The starting design is a 126-residue nanobody modelled against a GIY-YIG nuclease family protein from Flavobacteriaceae. Its structures are computed, and the effect of every mutation is inferred from those predictions rather than measured.

Target: MNFYVYIISNKKMGTIYIGYTNDLKKRMYRHKRGAGSKFASKYNLNLLVYYEKFKFPMPAIKREKQLKKWNRNWKINLINDFNPNWEDLTYFFD

Starting nanobody: EVQLVESGGGLVQPGGSLRLSCAASGFTFDDDDVIHWVRRAPGKGEELVARILLDIGLTYYADSVKGRFTISADISKNTAYLQMNSLRVEDTAVYYCARSIHGRDGDGPYPPKLHWGQGTLVTVSS

The two are predicted to dock like this:
């Protein structure tokens, strides 16, 4: 079983939301339907722009907390370093 | 013990093709690995040419090579590749394979740590 810390957005350089899940594909399906969270629904955050995969839940939870403390520029750099076009990564999980 | 070994460089005429290989030894590529191809031309700095996340096959290409170069990997052969087509004189450089581990960045201001191969020379000349 894999555990994920992920970042979703509404557009390149847009509003971002950091989340945690043990089922990234199911979680993104809910986000794309507007059923993920009130914040994500309010800002139409349904593009998966970044993720990290973990074998165990505690490292993932620790990483999620760390990223939530980061300023926006650091989070944006993290996304840009790997996914500079802010492609929706959801479709790579099929 | 851990090495990346590039091969496939050489002399080629403009418009030609080459395929570079990057073989890992002392470890096995896995889905957390990010493979980079970086080139350094004489008198110039480093240019990121292409990058791939092995987990999902997400790629990035420099604008200077987009449409001409293709990065790929075969985990079963523990090897990454750079297919270079429609080569130009401006592509002349030493090409390096490098590896990072996705998600290992720690603090946000620090760049990913890269582990480098030795490089392979590509010369494009008529």
């Amino acid at each position: 079983m894999n555990f994920y810390v992920y970042i979703i957005s509404n557009k390149k350089m847009g509003t971002i939301y950091i989340g945690y899940t043990n089922d990234l594909k199911k979680r993104m399906y809910r986000h794309k339907r507007g059923a993920g969270s009130k914040f994500a629904s309010k800002y139409n955050l349904n593009l998966l722009v970044y993720y990290e995969k973990f074998k165990f839940p505690m490292p993932a939870i620790k990483r999620e907390k760390q990223l939530k403390k980061w300023n926006r520029n650091w989070k944006i750099n993290l996304i840009n370093d790997f996914n500079p076009n802010w492609e929706d990564l959801t479709y790579f999980f099929d | 013990e851990v090495q990346l070994v590039e091969s496939g460089g050489g002399l080629v005429q403009p418009g030609g093709s080459l395929r570079l290989s990057c073989a890992a030894s002392g470890f096995t590529f896995d889905d957390d690995d990010v493979i980079h191809w970086v080139r350094r031309a004489p008198g110039k700095g480093e240019e990121l040419v292409a990058r791939i996340l092995l987990d999902i096959g997400l790629t990035y290409y420099a604008d200077s090579v987009k449409g001409r170069f293709t990065i790929s990997a075969d985990i079963s052969k523990n090897t990454a590749y750079l297919q270079m087509n429609s080569l130009r004189v401006e592509d002349t450089a030493v090409y390096y394979c490098a590896r990072s581990i996705h998600g290992r960045d720690g603090d946000g201001p620090y760049p990913p740590k890269l582990h480098w191969g030795q490089g392979t020379l590509v010369t494009v000349s008529s």

Numbering runs sequentially along each chain, not by an antibody scheme. In the binder's CDR2, L53, I56 and L58 cover a hydrophobic target patch of Y51, F82, L89, F92 and F93. Beside them, binder R51 hydrogen bonds to the backbone of target D81 and F82, and binder Y60 rests on P84.

Binder D31 and D55 form salt bridges with target K53, and D55 also hydrogen bonds to Y51. From CDR3, H102 lies against target Y50 and F82 and bonds to the Y51 backbone. The backbone of binder G106 bonds to target R63 and Q66, while binder P109 leans on W74.

## Variant 1: L58W

L58W is predicted to be favorable for binding. The tryptophan keeps leucine's contacts with target F82, N83, L89 and F92, and also reaches E87 with a hydrogen bond. A broader side chain with a donor group plausibly suits this polar rim of the patch. This becomes the baseline.

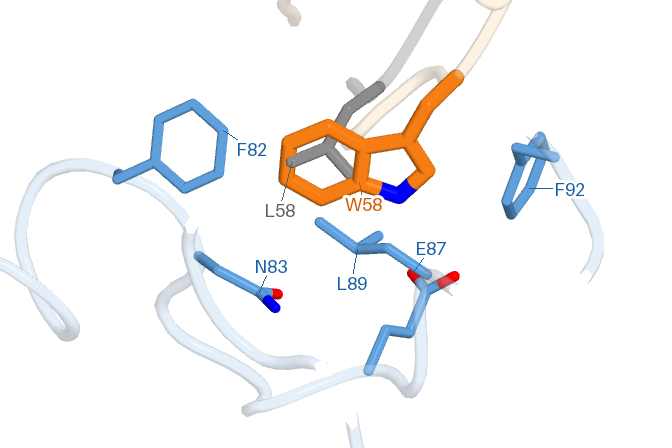
L58W beside target F82, N83, E87, L89 and F92, with the old side chain gray, the new one orange and target residues blue. Throughout, dashed lines are the polar contacts of just the one model drawn; the description keeps to bonds found in a majority of the models.

## Variant 2: L53H

The predicted outcome of L53H is a large loss of engagement. Leucine sits against target Y51 and F82, but with histidine the nanobody cannot be placed reliably. A polar ring may fit poorly among this baseline's neighbouring side chains.

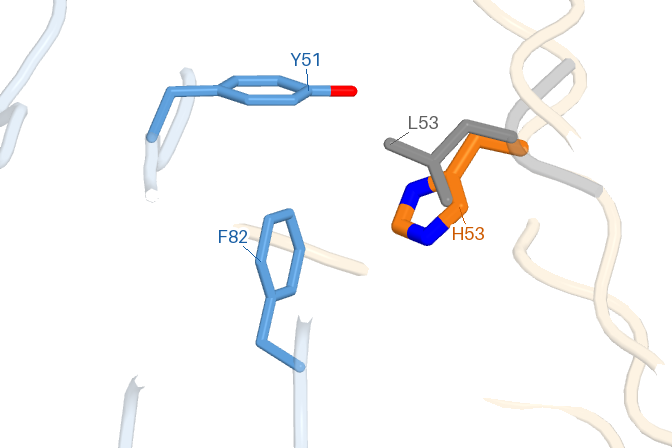
L53H with target Y51 and F82.

## Variant 3: W58L, H102F, G106R, D107G

With W58L, H102F, G106R and D107G, predicted engagement fades. The nanobody shifts, and its restored L58 touches only target L89 and F92. Binder F102 keeps aromatic packing but loses the hydrogen bond to the target Y51 backbone. A new salt bridge from R106 to target D81 apparently does not compensate, though no single mutation can be blamed.

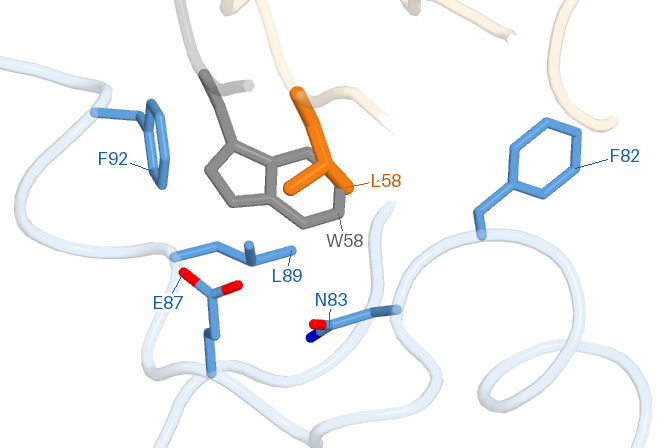
W58L with target F82, N83, E87, L89 and F92.

## Variant 4: R51T, L53Y, R104Y, Y110H

If the binder takes on R51T, L53Y, R104Y and Y110H, the complex is expected to form far less readily. No dependable pose emerges. The mutations replace the arginine bonded to target D81 and F82, the leucine against Y51 and F82, and the tyrosine on L78, so several causes are possible.

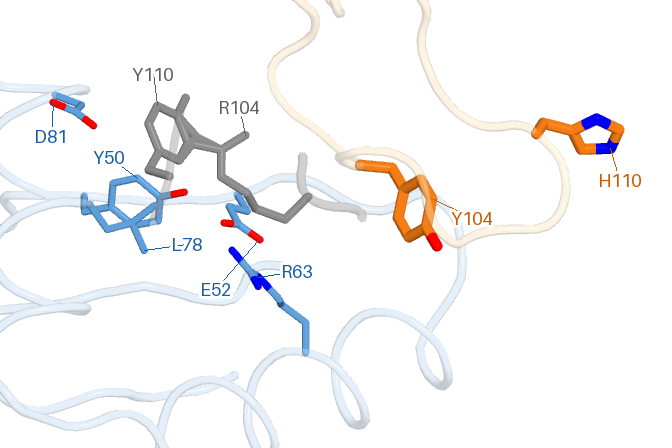
R104Y and Y110H laid onto the baseline pose, near target Y50, E52, R63, L78 and D81.

## Variant 5: R104D

R104D is computed to be strongly unfavorable for binding. Binder R104 lies near target R63, so reversing its charge might seem to turn repulsion into attraction. Instead the binding mode becomes uncertain, and the contacts do not explain why.

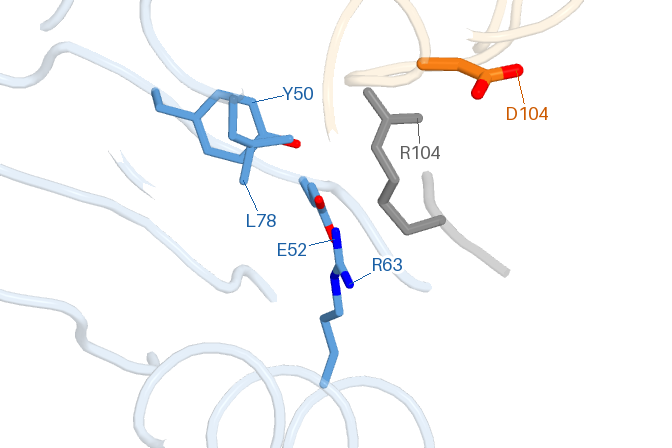
R104D overlaid on the baseline pose, with target Y50, E52, R63 and L78.

## Variant 6: R51M, P109W

The modelled result of R51M with P109W is a large loss, with no convincing placement. Methionine cannot reproduce arginine's hydrogen bonds to the target backbone. Binder P109 has no stable contact in this baseline, but exchanging a rigid proline for bulky tryptophan could reshape CDR3.

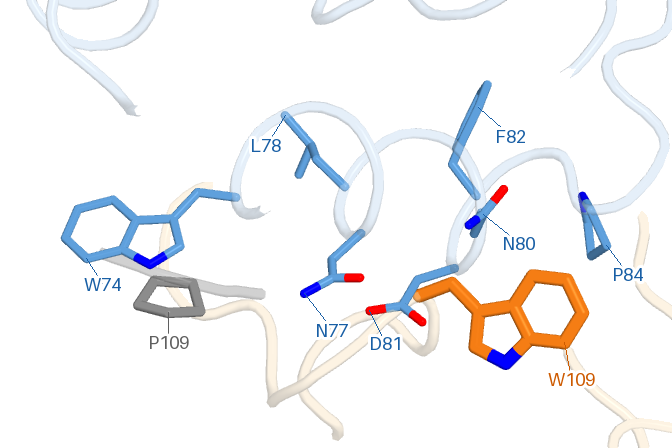
P109W laid onto the baseline pose, among target residues including W74, N77, L78 and D81.

## Variant 7: D32Y, W58L, D107N, Y110K

With D32Y, W58L, D107N and Y110K, predicted engagement intensifies. Binder Y32 now lies along target K53, and binder D31 takes over the salt bridge. Lysine offers both a hydrocarbon stem and a charged tip, so an aromatic and an acid can share it.

Binder L58 gives up the bond to target E87 but still covers F82, N83, L89 and F92. N107 only grazes target W70, and K110 trades packing on L78 for a glancing contact with D81. The gain belongs to the set, and all four mutations pass into the new baseline.

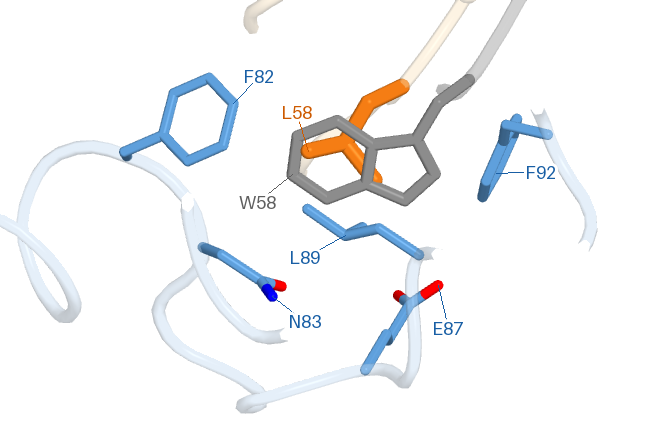
W58L beside target F82, N83, E87, L89 and F92.

## Variant 8: I56F

After I56F, the complex is expected to form less readily. Phenylalanine keeps target Y51 and F93 and reaches K25, but loses F92. Compact, branched isoleucine seems to fit this aromatic cluster better than a flat ring does.

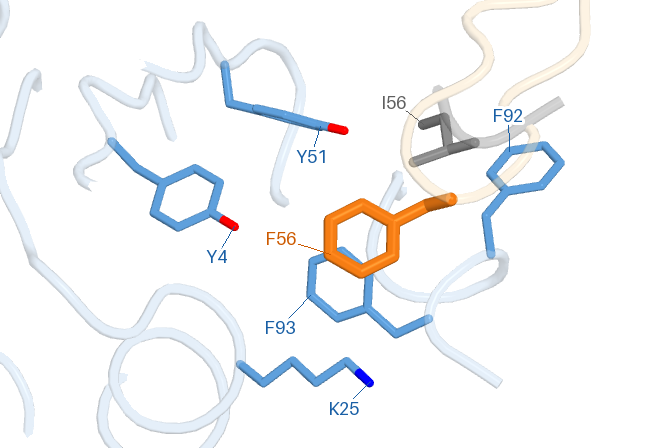
I56F with target Y4, K25, Y51, F92 and F93.

## Variant 9: H102F

H102F is predicted to be highly unfavorable for binding. The new ring touches target Y51, E52 and F82, but the Y50 contact and the hydrogen bond to the Y51 backbone disappear. Binder L58 also slips off F82. The site appears to want a ring that can both pack and satisfy a backbone polar group, and phenylalanine can only pack.

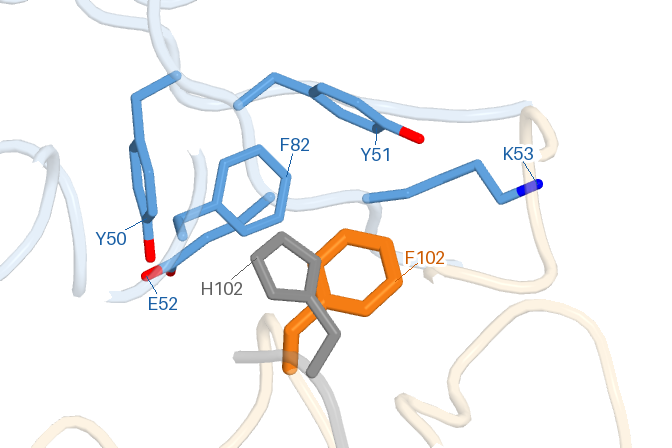
H102F with target Y50, Y51, E52, K53 and F82.

## Variant 10: D31S, G108A

The computed outcome of D31S with G108A is essentially no change. Serine holds target K53 through a hydrogen bond in place of the salt bridge, alanine settles on target W74, and CDR3 adds polar contacts to R63 and Q66. Gains and losses may cancel, or all may be minor. Neither mutation is kept.

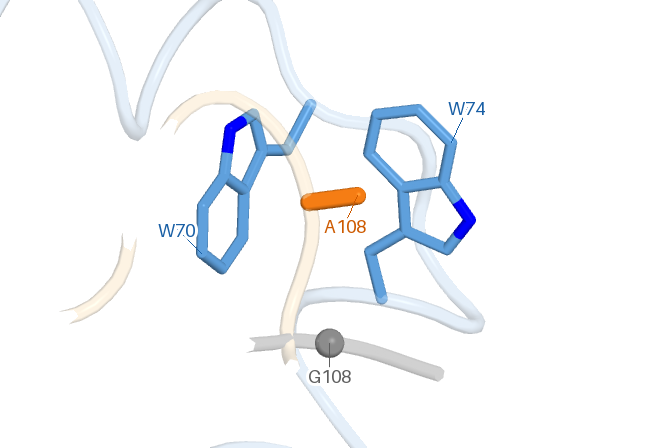
G108A near target W70 and W74, with the old binder laid onto the new pose.

## Variant 11: I56P, G106R

With I56P and G106R, modelled engagement weakens. Proline no longer reaches target F93, and binder L53 loses its packing and D55 its hydrogen bond with target Y51, suggesting a disturbed CDR2. R106 gains target L78 and a salt bridge to D81, but the pair still falls short.

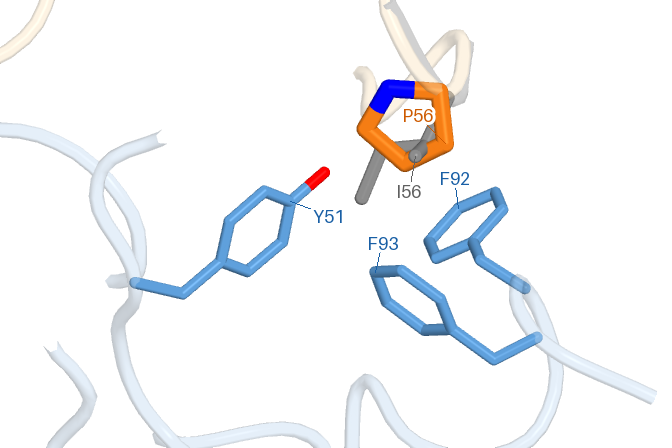
I56P with target Y51, F92 and F93.

## Variant 12: L53Y, P112S

Given L53Y and P112S, the complex is predicted to form much less readily. Tyrosine retains target F82 but loses Y51, and serine gives up proline's faint touch on target D81. The nanobody shifts, and its P109 leaves target W74. Crowding by the larger ring is one possible cause.

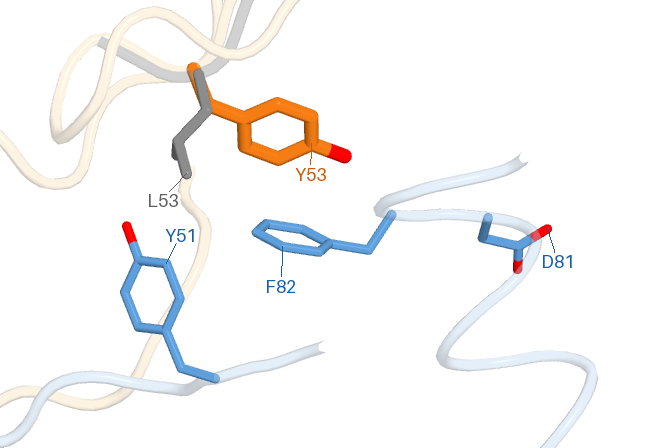
L53Y with target Y51, D81 and F82.

## Variant 13: L53F, L58N, G103N, G108L

Together, L53F, L58N, G103N and G108L are predicted to be very unfavorable for binding. Binder F53 loses target Y51, while N58 bonds to the target F82 backbone but abandons N83, L89 and F92. Additions elsewhere include a bond from N103 to the target K53 backbone. The new polar contacts seem a poor exchange for hydrophobic coverage.

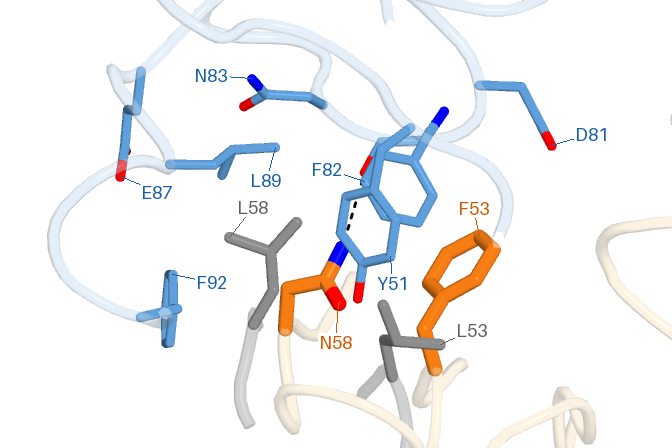
L58N and L53F among target residues including Y51, F82, N83, L89 and F92.

## Variant 14: Y32D, I52L, H102F, P112S

Y32D, I52L, H102F and P112S bring a large predicted loss, leaving no trustworthy pose. The set removes the tyrosine lying on target K53 and the histidine bonded to target Y51. H102F is a likely contributor, since it does comparable harm alone on this baseline.

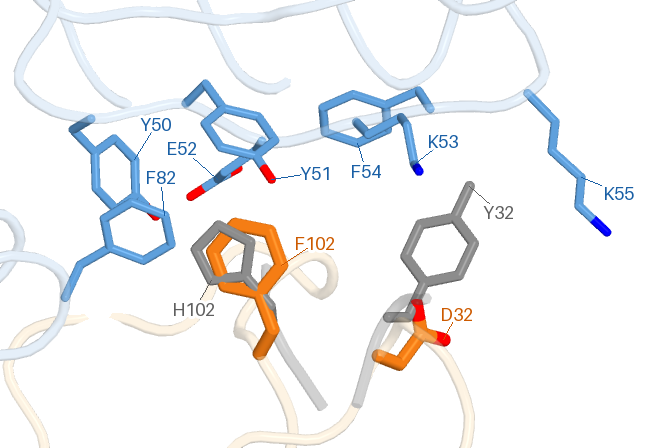
H102F and Y32D with target Y50 through K55 and F82.

## Variant 15: Y32F, L58V, G106I, P109R

With Y32F, L58V, G106I and P109R, computed engagement fades sharply, and the nanobody has no settled position. Shorter valine may not span the target patch around F82 and F92, and arginine replaces the proline on target W74. Their separate effects are unknown.

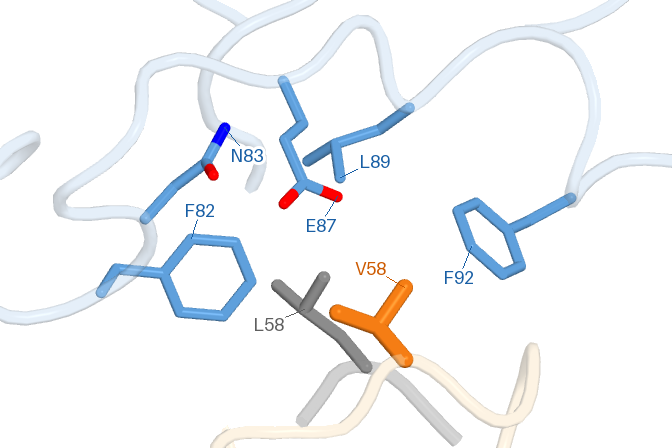
L58V with target F82, N83, E87, L89 and F92.

## Variant 16: I56R, L58Y, G106S, N107D

If the binder acquires I56R, L58Y, G106S and N107D, the complex is expected to form less readily. Y58 preserves leucine's contacts and adds a hydrogen bond to target N83. R56 bonds to the target F92 backbone but loses Y51, while the two CDR3 positions remain peripheral. Putting a charge into the aromatic cluster may cost more than the new bonds return.

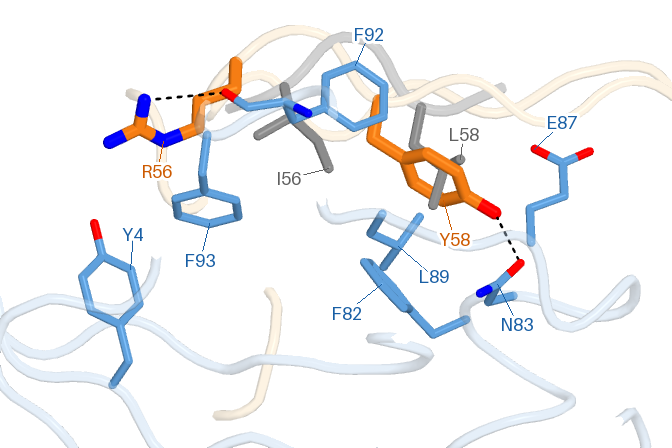
L58Y and I56R among target residues including F82, N83, L89, F92 and F93.

## Variant 17: R51N, L53H

R51N with L53H is predicted to be favorable for binding. The contacts at these positions do not explain it: N51 loses arginine's bonds to the target backbone, and H53 keeps target F82 but not Y51.

L53H alone fares very poorly in variant 2. Perhaps histidine is easier to accommodate with asparagine beside it than with a long, charged arginine, although the baselines also differ and R51N is not tested alone. Both mutations join the baseline.

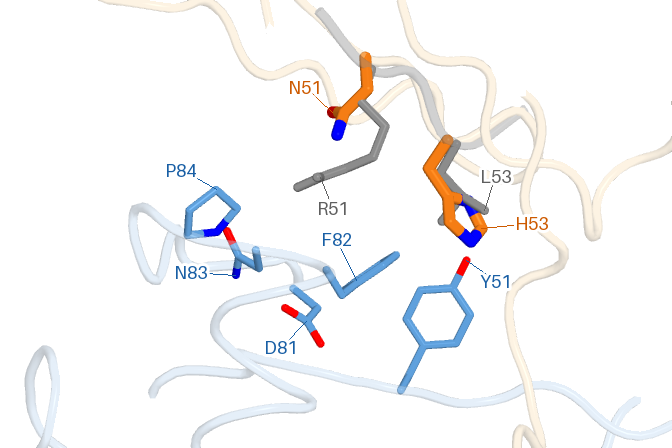
L53H and R51N with target Y51, D81, F82, N83 and P84.

## Variant 18: H102I, G108M

The predicted outcome of H102I with G108M is a large loss, and no reliable complex emerges. Isoleucine has neither histidine's ring nor its hydrogen bonding groups. In this baseline the backbone of binder G108 bonds to target N77, which may depend on glycine's flexibility. Either mutation could be responsible.

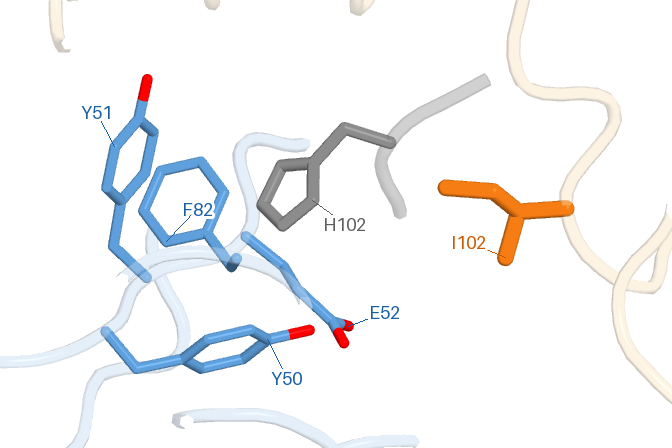
H102I laid onto the baseline pose, with target Y50, Y51, E52 and F82.

## What this target wants

The best design is variant 17, which differs from the start by D32Y, R51N, L53H, D107N and Y110K. Its predicted binding ranks far above the starting design's, with moderate confidence in the modelled interface.

Final nanobody: EVQLVESGGGLVQPGGSLRLSCAASGFTFDDYDVIHWVRRAPGKGEELVANIHLDIGLTYYADSVKGRFTISADISKNTAYLQMNSLRVEDTAVYYCARSIHGRDGNGPKPPKLHWGQGTLVTVSS

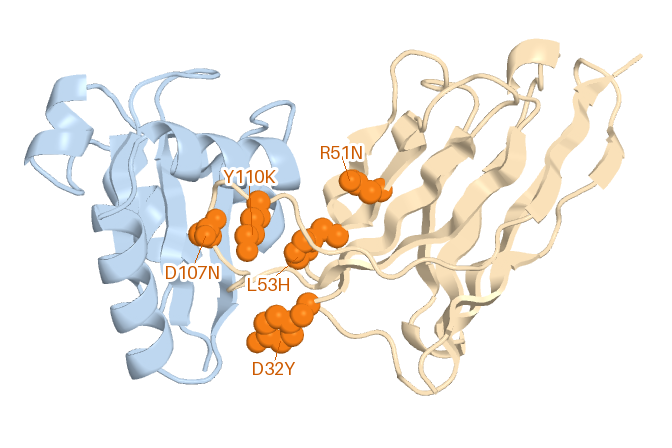
The final complex, with the target pale blue, the binder pale orange and side chains that differ from the start as orange spheres.

The predictions favor hydrophobic CDR2 side chains over target Y51, F82, L89, F92 and F93: isoleucine at binder position 56 and leucine or tryptophan at 58, with Y60 alongside on target P84. Binder position 53 meets F82 as leucine, or as histidine in the design that also carries N51. Around target K53, the favored arrangement is binder Y32 plus the acids D31 and D55, although a variant with serine at 31 holds level.

In CDR3, the clearest preference is histidine at 102, which packs against target Y50 and F82 while bonding to the Y51 backbone. Binder R104, G108, P109 and P112 complete the final interface at target F54, N77, W74 and D81, respectively.

Single mutations argue against phenylalanine at binder 56 or 102 and aspartate at 104. Combined mutations warn, less directly, against phenylalanine or tyrosine at 53, proline or arginine at 56, valine or asparagine at 58, and replacing P109. In these predictions, an extra salt bridge or hydrogen bond does not by itself mark a better design, especially when hydrophobic packing is lost along the way.